Biochemist: The site on this Pseudomonas plasmid stabilization system protein mixes acidic side chains, exposed hydrophobic groups and the backbone of a strand. How does a minibinder cover the greasy parts while giving the polar groups partners to replace water?

The target sequence is: MPENYRVEFATAAEHGVVSLEHYLTQQCGRKKAAEMVDQLVMQIVTALASQALVYGVCQEAASLGVTHFREYLPLGQRVLYEVFPSEKLVVVALVIGQRQSIEKQLLDYCLLL

The starting binder, 78 residues long, is: MKEKLRKILKKVLKEEGKFSEEEIEKLTEKFVKKFEEIEKDFGEELKEIEIVFQRALSQLYELPADIVTKIYKAFKKE

The two are predicted to dock like this:
Amino acid sequence: MPENYRVEFATAAEHGVVSLEHYLTQQCGRKKAAEMVDQLVMQIVTALASQALVYGVCQEAASLGVTHFREYLPLGQRVLYEVFPSEKLVVVALVIGQRQSIEKQLLDYCLLL
Amino acid sequence: MKEKLRKILKKVLKEEGKFSEEEIEKLTEKFVKKFEEIEKDFGEELKEIEIVFQRALSQLYELPADIVTKIYKAFKKE
């Protein structure tokens, strides 16, 4: 691995992972849901630690005036994150399921700031 | 750190009143083992203990979702 960023999950992203797992539990049972979410978290950390700058700006967020999030799409989910190069840090801001409203999730995160 | 995590898990499981002391010890040891495995897998890349705790707790399939939520909330308050 040439250069690794450290990866943190903001509170909203932690809650997003929990919400996604709850949804998947209803669809396919607790064990399968946990396995799928474990794969997702591993892919997020691995990809963003080594390739944080490869993914582009989230256009849907940008259209709502939030222009600093990048978007990564592991396993069909949407992950909004921000890169702080001087700290070698990635902060995962939101983890959004396929059927969840990105607008509502951004509003929760920003609290209409 | 591991001792604090054990205390949190045991406290909530005891308060639920649905688990024997033997079950609590078994669940606690399983949790710590999973926590260490996940921590090792993510190593230097993952900065945040909270997500490691969440994933390890999720692997305790014996626990109903509401108890899992209570344990996680107790951890976040600590």

Structural biologist: We can compare variants, each built on the best design so far, the incumbent. All structures and binding outcomes here are computed predictions rather than measurements.

Biochemist: Round 1 makes the binder substitutions I51Y and S58Y. What happens?

Structural biologist: The variant is predicted to bind far worse. In the binder's third helix, I51 rests against target F9, while S58 hydrogen-bonds to target E21 and, through its backbone, R30. Tyrosines may be too bulky there, but the variant has no reliable placement to inspect.

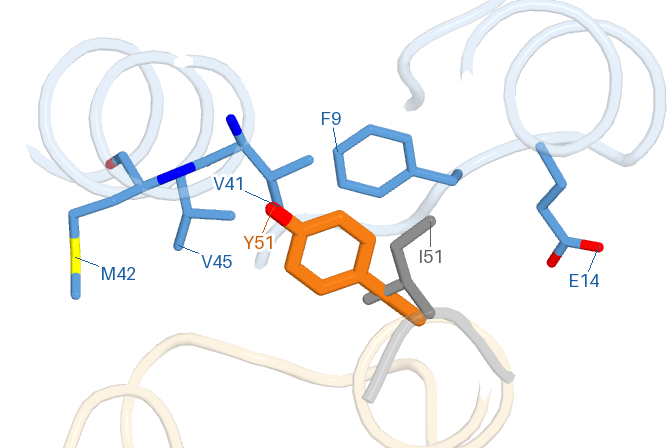
I51Y near target F9, E14 and V41, with the old side chain gray, the new one orange and target residues blue. Throughout, dashed lines are the polar contacts of just the one model drawn; the text follows the consensus of the predictions, so the two can differ.

Biochemist: And I51Y with S58Q in round 2?

Structural biologist: That too is expected to reduce affinity greatly, leaving the complex uncertain. Glutamine is slimmer than tyrosine and can still hydrogen-bond, so suspicion falls on the shared I51Y, although both rounds also remove the small serine.

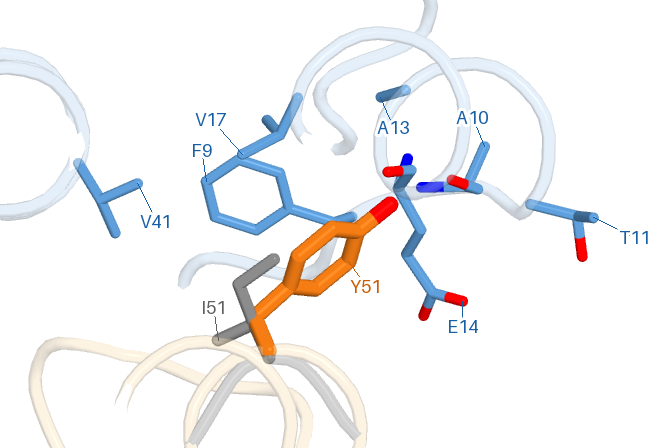
I51Y among target F9, A13, E14 and V17.

Biochemist: What about D41L and K76R in round 3?

Structural biologist: Predicted binding is much worse. Binder D41, in the second helix, touches target M42, and K76, in the fourth, forms a salt bridge with target E14. Leucine seems suited to methionine and arginine keeps the charge, so the old contacts don't explain this, and the new ones are unclear.

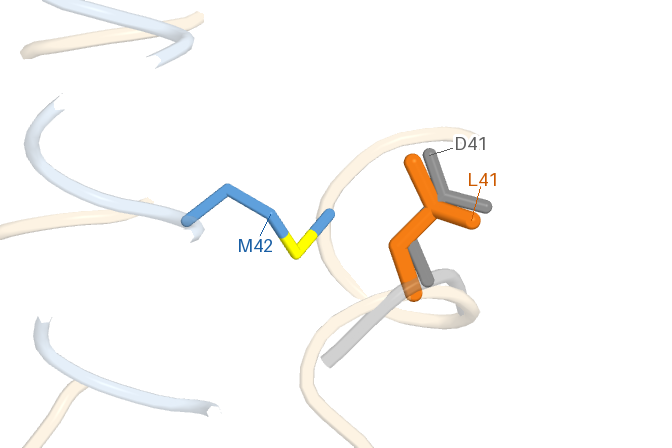
D41L beside target M42.

Biochemist: Round 4 pairs K76R with L57F.

Structural biologist: Again, a large reduction in affinity is expected. Binder L57, in the third helix, only grazes target R30, and the variant cannot be positioned reliably. Arginine might fit target E14 less well than lysine, but K76R never appears alone. The starting design remains the incumbent.

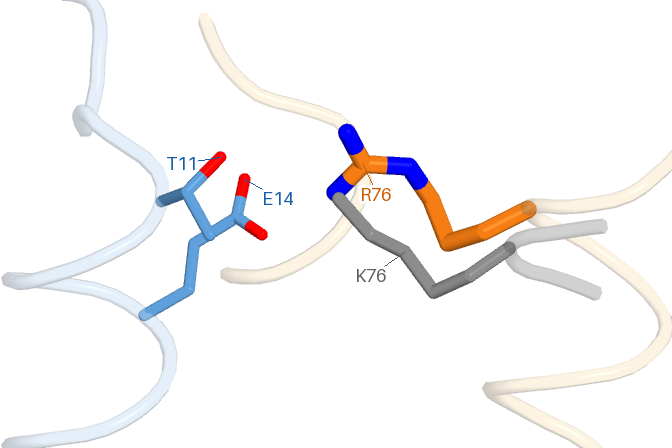
K76R near target T11 and E14.

Biochemist: How do E45Y and Q54R fare in round 5?

Structural biologist: This design is predicted to bind far better and becomes the incumbent. Binder loop residue E45 hydrogen-bonds to target N4, pairs backbones with V7 and touches A49. As the binder shifts, Y45 instead lies against target F9 and V45. In the third helix, R54 keeps glutamine's contact with target V18 and trades a hydrogen bond to the E14 backbone for one to H22. Hydrophobic burial and a more positive charge near an acidic surface could both contribute.

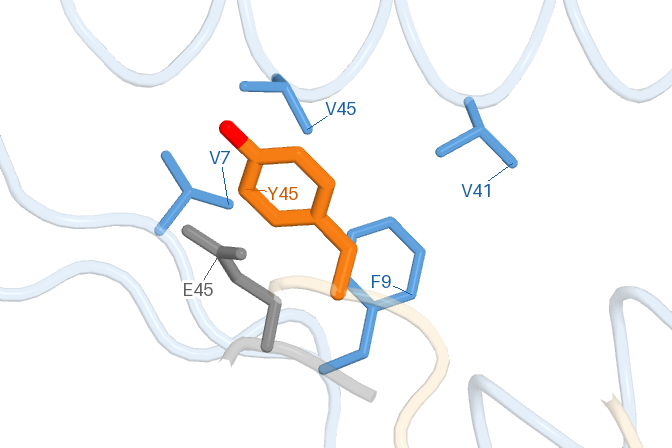
E45Y with target V7, F9, V41 and V45.

Biochemist: Round 6 applies E44G and Y45E to that design.

Structural biologist: They are expected to reduce affinity sharply, and no dependable complex emerges. Binder E44 has no persistent target partner, whereas Y45 covers target F9 and V45. Losing the ring is a plausible cause, though glycine may also loosen the loop.

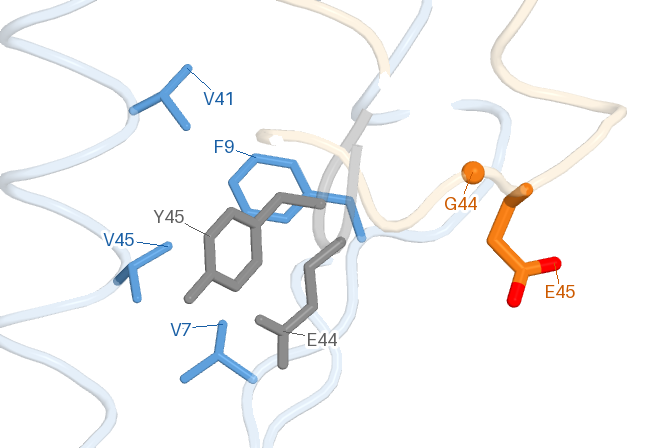
Y45E and E44G, shown with target V7, F9, V41 and V45.

Biochemist: What do E48N and E50S do in round 7?

Structural biologist: They are expected to enhance affinity, and both join the incumbent. Binder loop residue E48 hydrogen-bonds to target T11 and H15 but sits near the negative E14, while E50, in the third helix, merely brushes target H15. Afterward, N48 lies against target E8 and F9 and bonds to the F9 backbone, and S50 hydrogen-bonds to target E14. Removing two acids probably eases repulsion. The binder also shifts, moving its Y45 off target F9 and V45 to meet A49 and the V7 backbone.

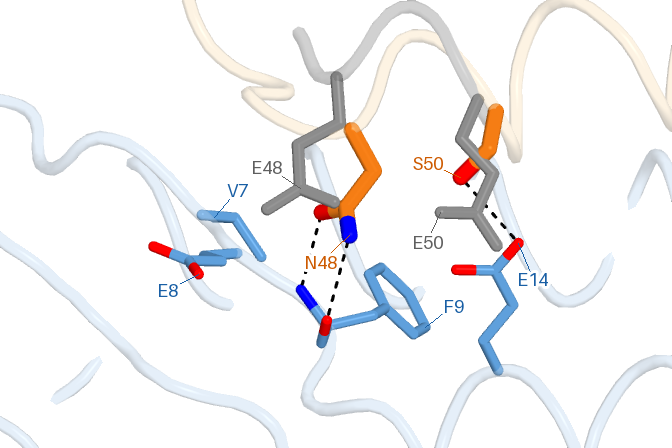
E48N and E50S near target E8, F9 and E14.

Biochemist: Round 8 brings N48H and Y61L.

Structural biologist: The pair is predicted to bind much worse, with no trustworthy arrangement. Histidine may not reproduce the bond from binder N48 to the target F9 backbone. Binder Y61, in the loop after the third helix, leans on target K31, and leucine may cover that long side chain less well.

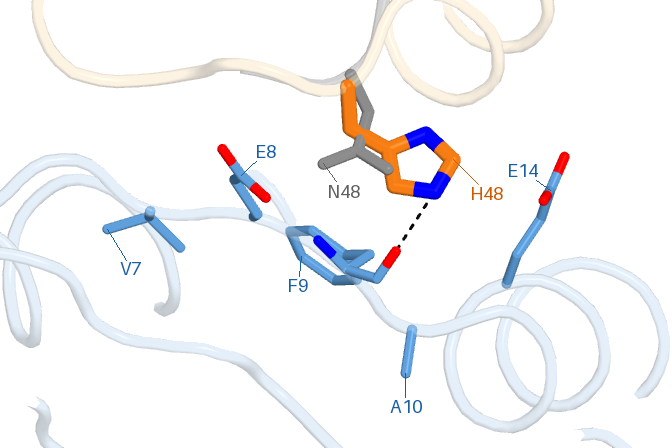
N48H beside target E8, F9 and E14.

Biochemist: And Y61V with Y72R in round 9?

Structural biologist: Expected affinity falls steeply. Besides the ring against target K31, this removes the binder's fourth-helix Y72, which hydrogen-bonds to target E14 and touches V18. Arginine could pair with the acid but perhaps cannot do both jobs. The new contacts are uncertain.

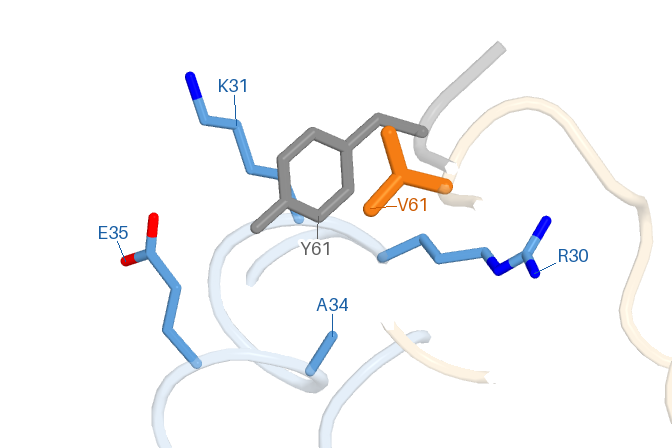
Y61V near target R30, K31, A34 and E35.

Biochemist: What follows from R55V and S58D in round 10?

Structural biologist: The variant is predicted to bind worse. From the third helix, binder R55 forms salt bridges with target E21 and D38, bonds to the A34 backbone and touches V37. Valine contacts target D38 and V41 without offering a charge. Binder D58 puts an acid against target E21, where serine supplies a hydrogen bond. Both substitutions seem to spoil the charge match, despite a new bridge from binder K34 to target D38.

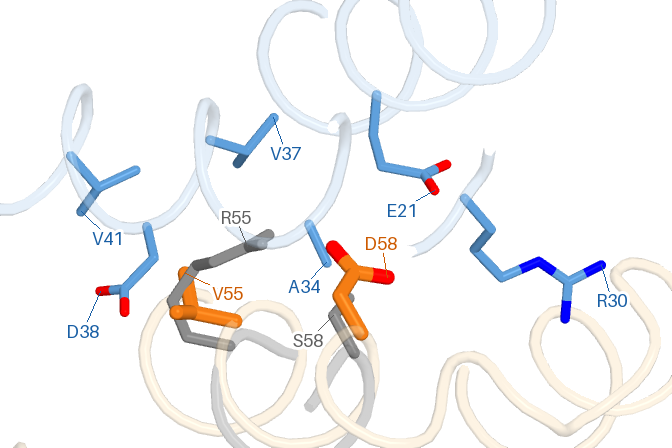
R55V and S58D with target E21, A34, D38 and V41.

Biochemist: Round 11 combines R54V and Y61Q.

Structural biologist: Far worse binding is predicted, without a credible bound structure. In the incumbent, R54 lies over target V18 and now forms a salt bridge with E21. Valine cannot make that bridge, and glutamine lacks tyrosine's flat face for target K31, so either could be responsible.

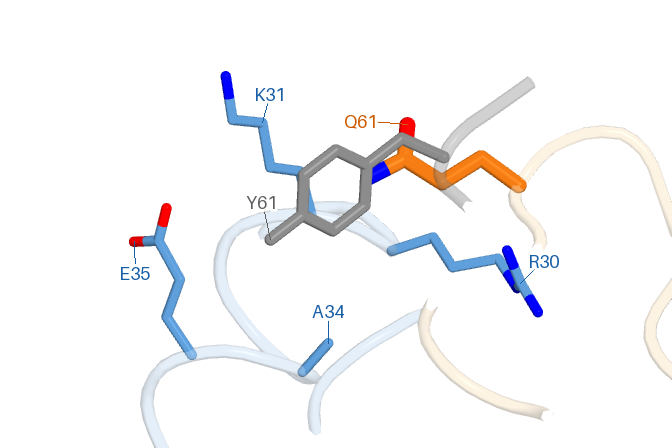
Y61Q beside target R30, K31, A34 and E35.

Biochemist: What about the loop substitutions Y45L and L46P in round 12?

Structural biologist: They are expected to reduce affinity greatly. Binder Y45 engages target N4, V7 and A49, and L46 covers target F9 and V45. Afterward, L45 touches target R6, P46 has no lasting contact, and binder K47 loses its backbone pairing with target V7. Proline's constrained backbone may distort this stretch, though it isn't tested alone.

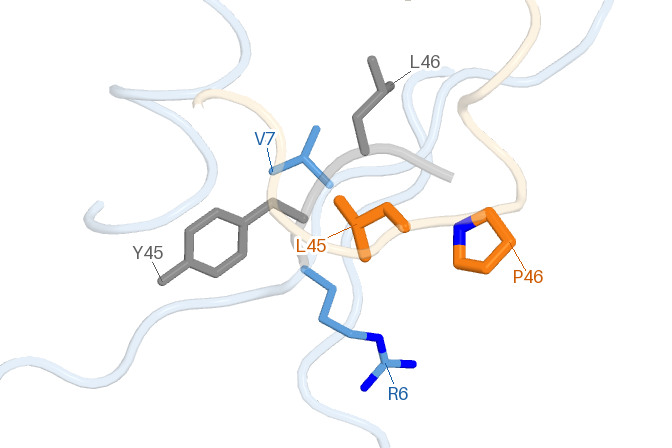
Y45L and L46P with target R6 and V7.

Biochemist: Round 13 makes R54E and R55K.

Structural biologist: This is predicted to bind far worse, and its placement is unresolved. Both binder arginines pair with target E21 in the incumbent. Glutamate would likely repel that acid, while lysine keeps the charge but may not span target E21 and D38 as arginine does.

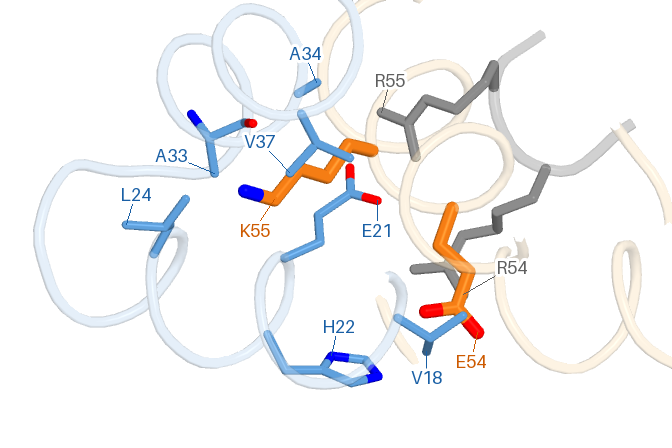
R54E and R55K near target V18, E21, A34 and V37.

Biochemist: How about K47T and L60I in round 14?

Structural biologist: Predicted binding is essentially unchanged, so the incumbent stays. Binder T47 keeps lysine's backbone pairing with target V7 and its contact with R6, losing E8 but adding a bond to the V7 backbone. Binder I60, like leucine, bonds through its backbone to target R30. These loop positions may tolerate the swaps because their main chains do much of the work.

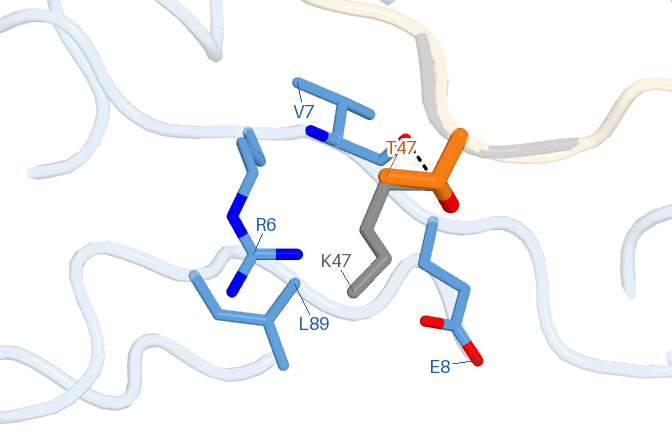
K47T alongside target R6, V7, E8 and L89.

Biochemist: And F42Y with L46I in round 15?

Structural biologist: Affinity is expected to stay about level, and neither is kept. In the second helix, binder Y42 covers target V41, M42 and V45 just as phenylalanine does, while I46 retains leucine's contacts with target F9 and V45. Similar shapes apparently preserve the hydrophobic cover.

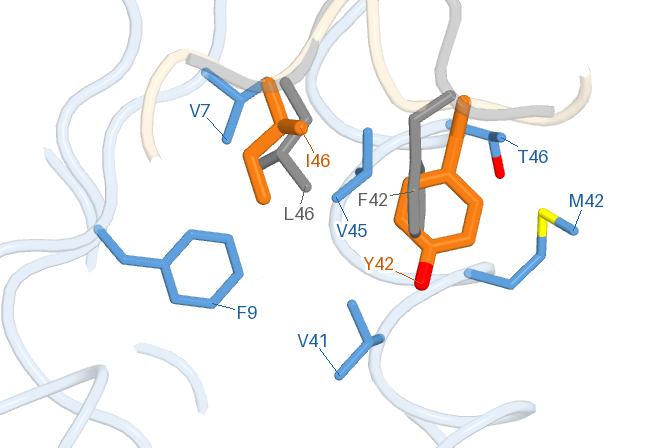
F42Y and L46I with target F9, V41, M42 and V45.

Biochemist: Round 16 introduces N48R and R54H.

Structural biologist: The result is predicted to bind much worse. Binder R48 still touches target F9 and bonds to its backbone, but loses E8. Binder H54 stays on target V18 without the bridge to E21. Histidine's shorter reach and usually neutral charge may explain this, although arginine could also disturb the loop.

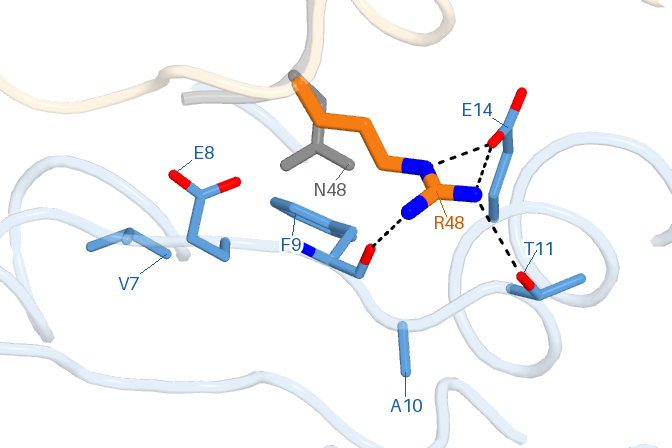
N48R near target E8, F9 and E14.

Biochemist: What do R55K and Y61R give in round 17?

Structural biologist: A large reduction in affinity is expected, with no clear bound arrangement. Lysine may weaken the binder's links to target E21 and D38, and R61 would bring a positive charge toward target K31. Their effects cannot be separated.

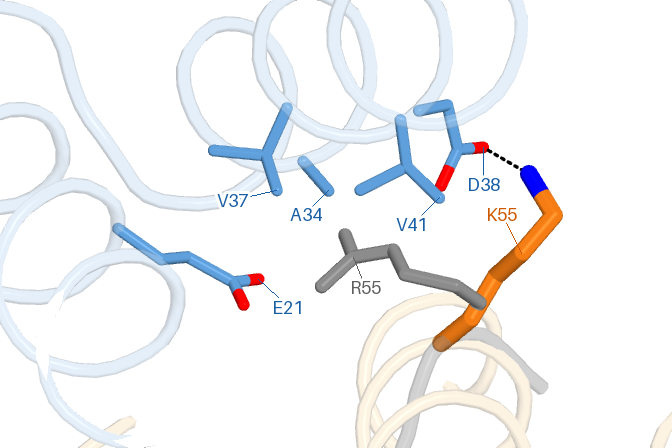
R55K among target E21, A34, V37 and D38.

Biochemist: Which design comes out best overall?

Structural biologist: The round 7 incumbent, carrying E45Y, E48N, E50S and Q54R. It is predicted to bind far better than the start, with a confidently modelled interface.

Its sequence is: MKEKLRKILKKVLKEEGKFSEEEIEKLTEKFVKKFEEIEKDFGEYLKNISIVFRRALSQLYELPADIVTKIYKAFKKE

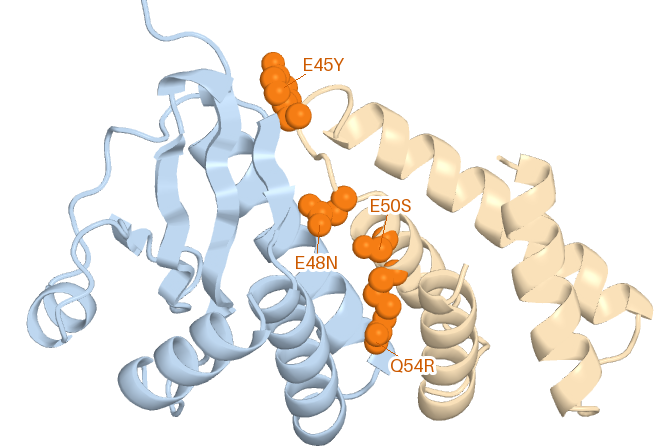
The whole final complex, target pale blue and binder pale orange, with the side chains of E45Y, E48N, E50S and Q54R as orange spheres.

Biochemist: So what does this target want from a binder?

Structural biologist: The predictions favor a binder loop whose backbone pairs with target V7 through positions 45 and 47, with tyrosine at 45. An aromatic at binder 42 and branched hydrophobes at 46 and 51 cover the target patch of F9, V41, M42 and V45. Around target E14, they favor neutral, polar N48 and S50 on the binder, supported by Y72 and K76. Binder arginines at 54 and 55 and a small serine at 58 meet the acidic region of target E21 and D38, and binder Y61 rests on target K31.

They disfavor binder acids facing target acids, tyrosine at 51, proline at 46, and loss of those arginines or the tyrosines at 45, 61 and 72. Because the substitutions come in pairs, each preference at a single position remains an inference.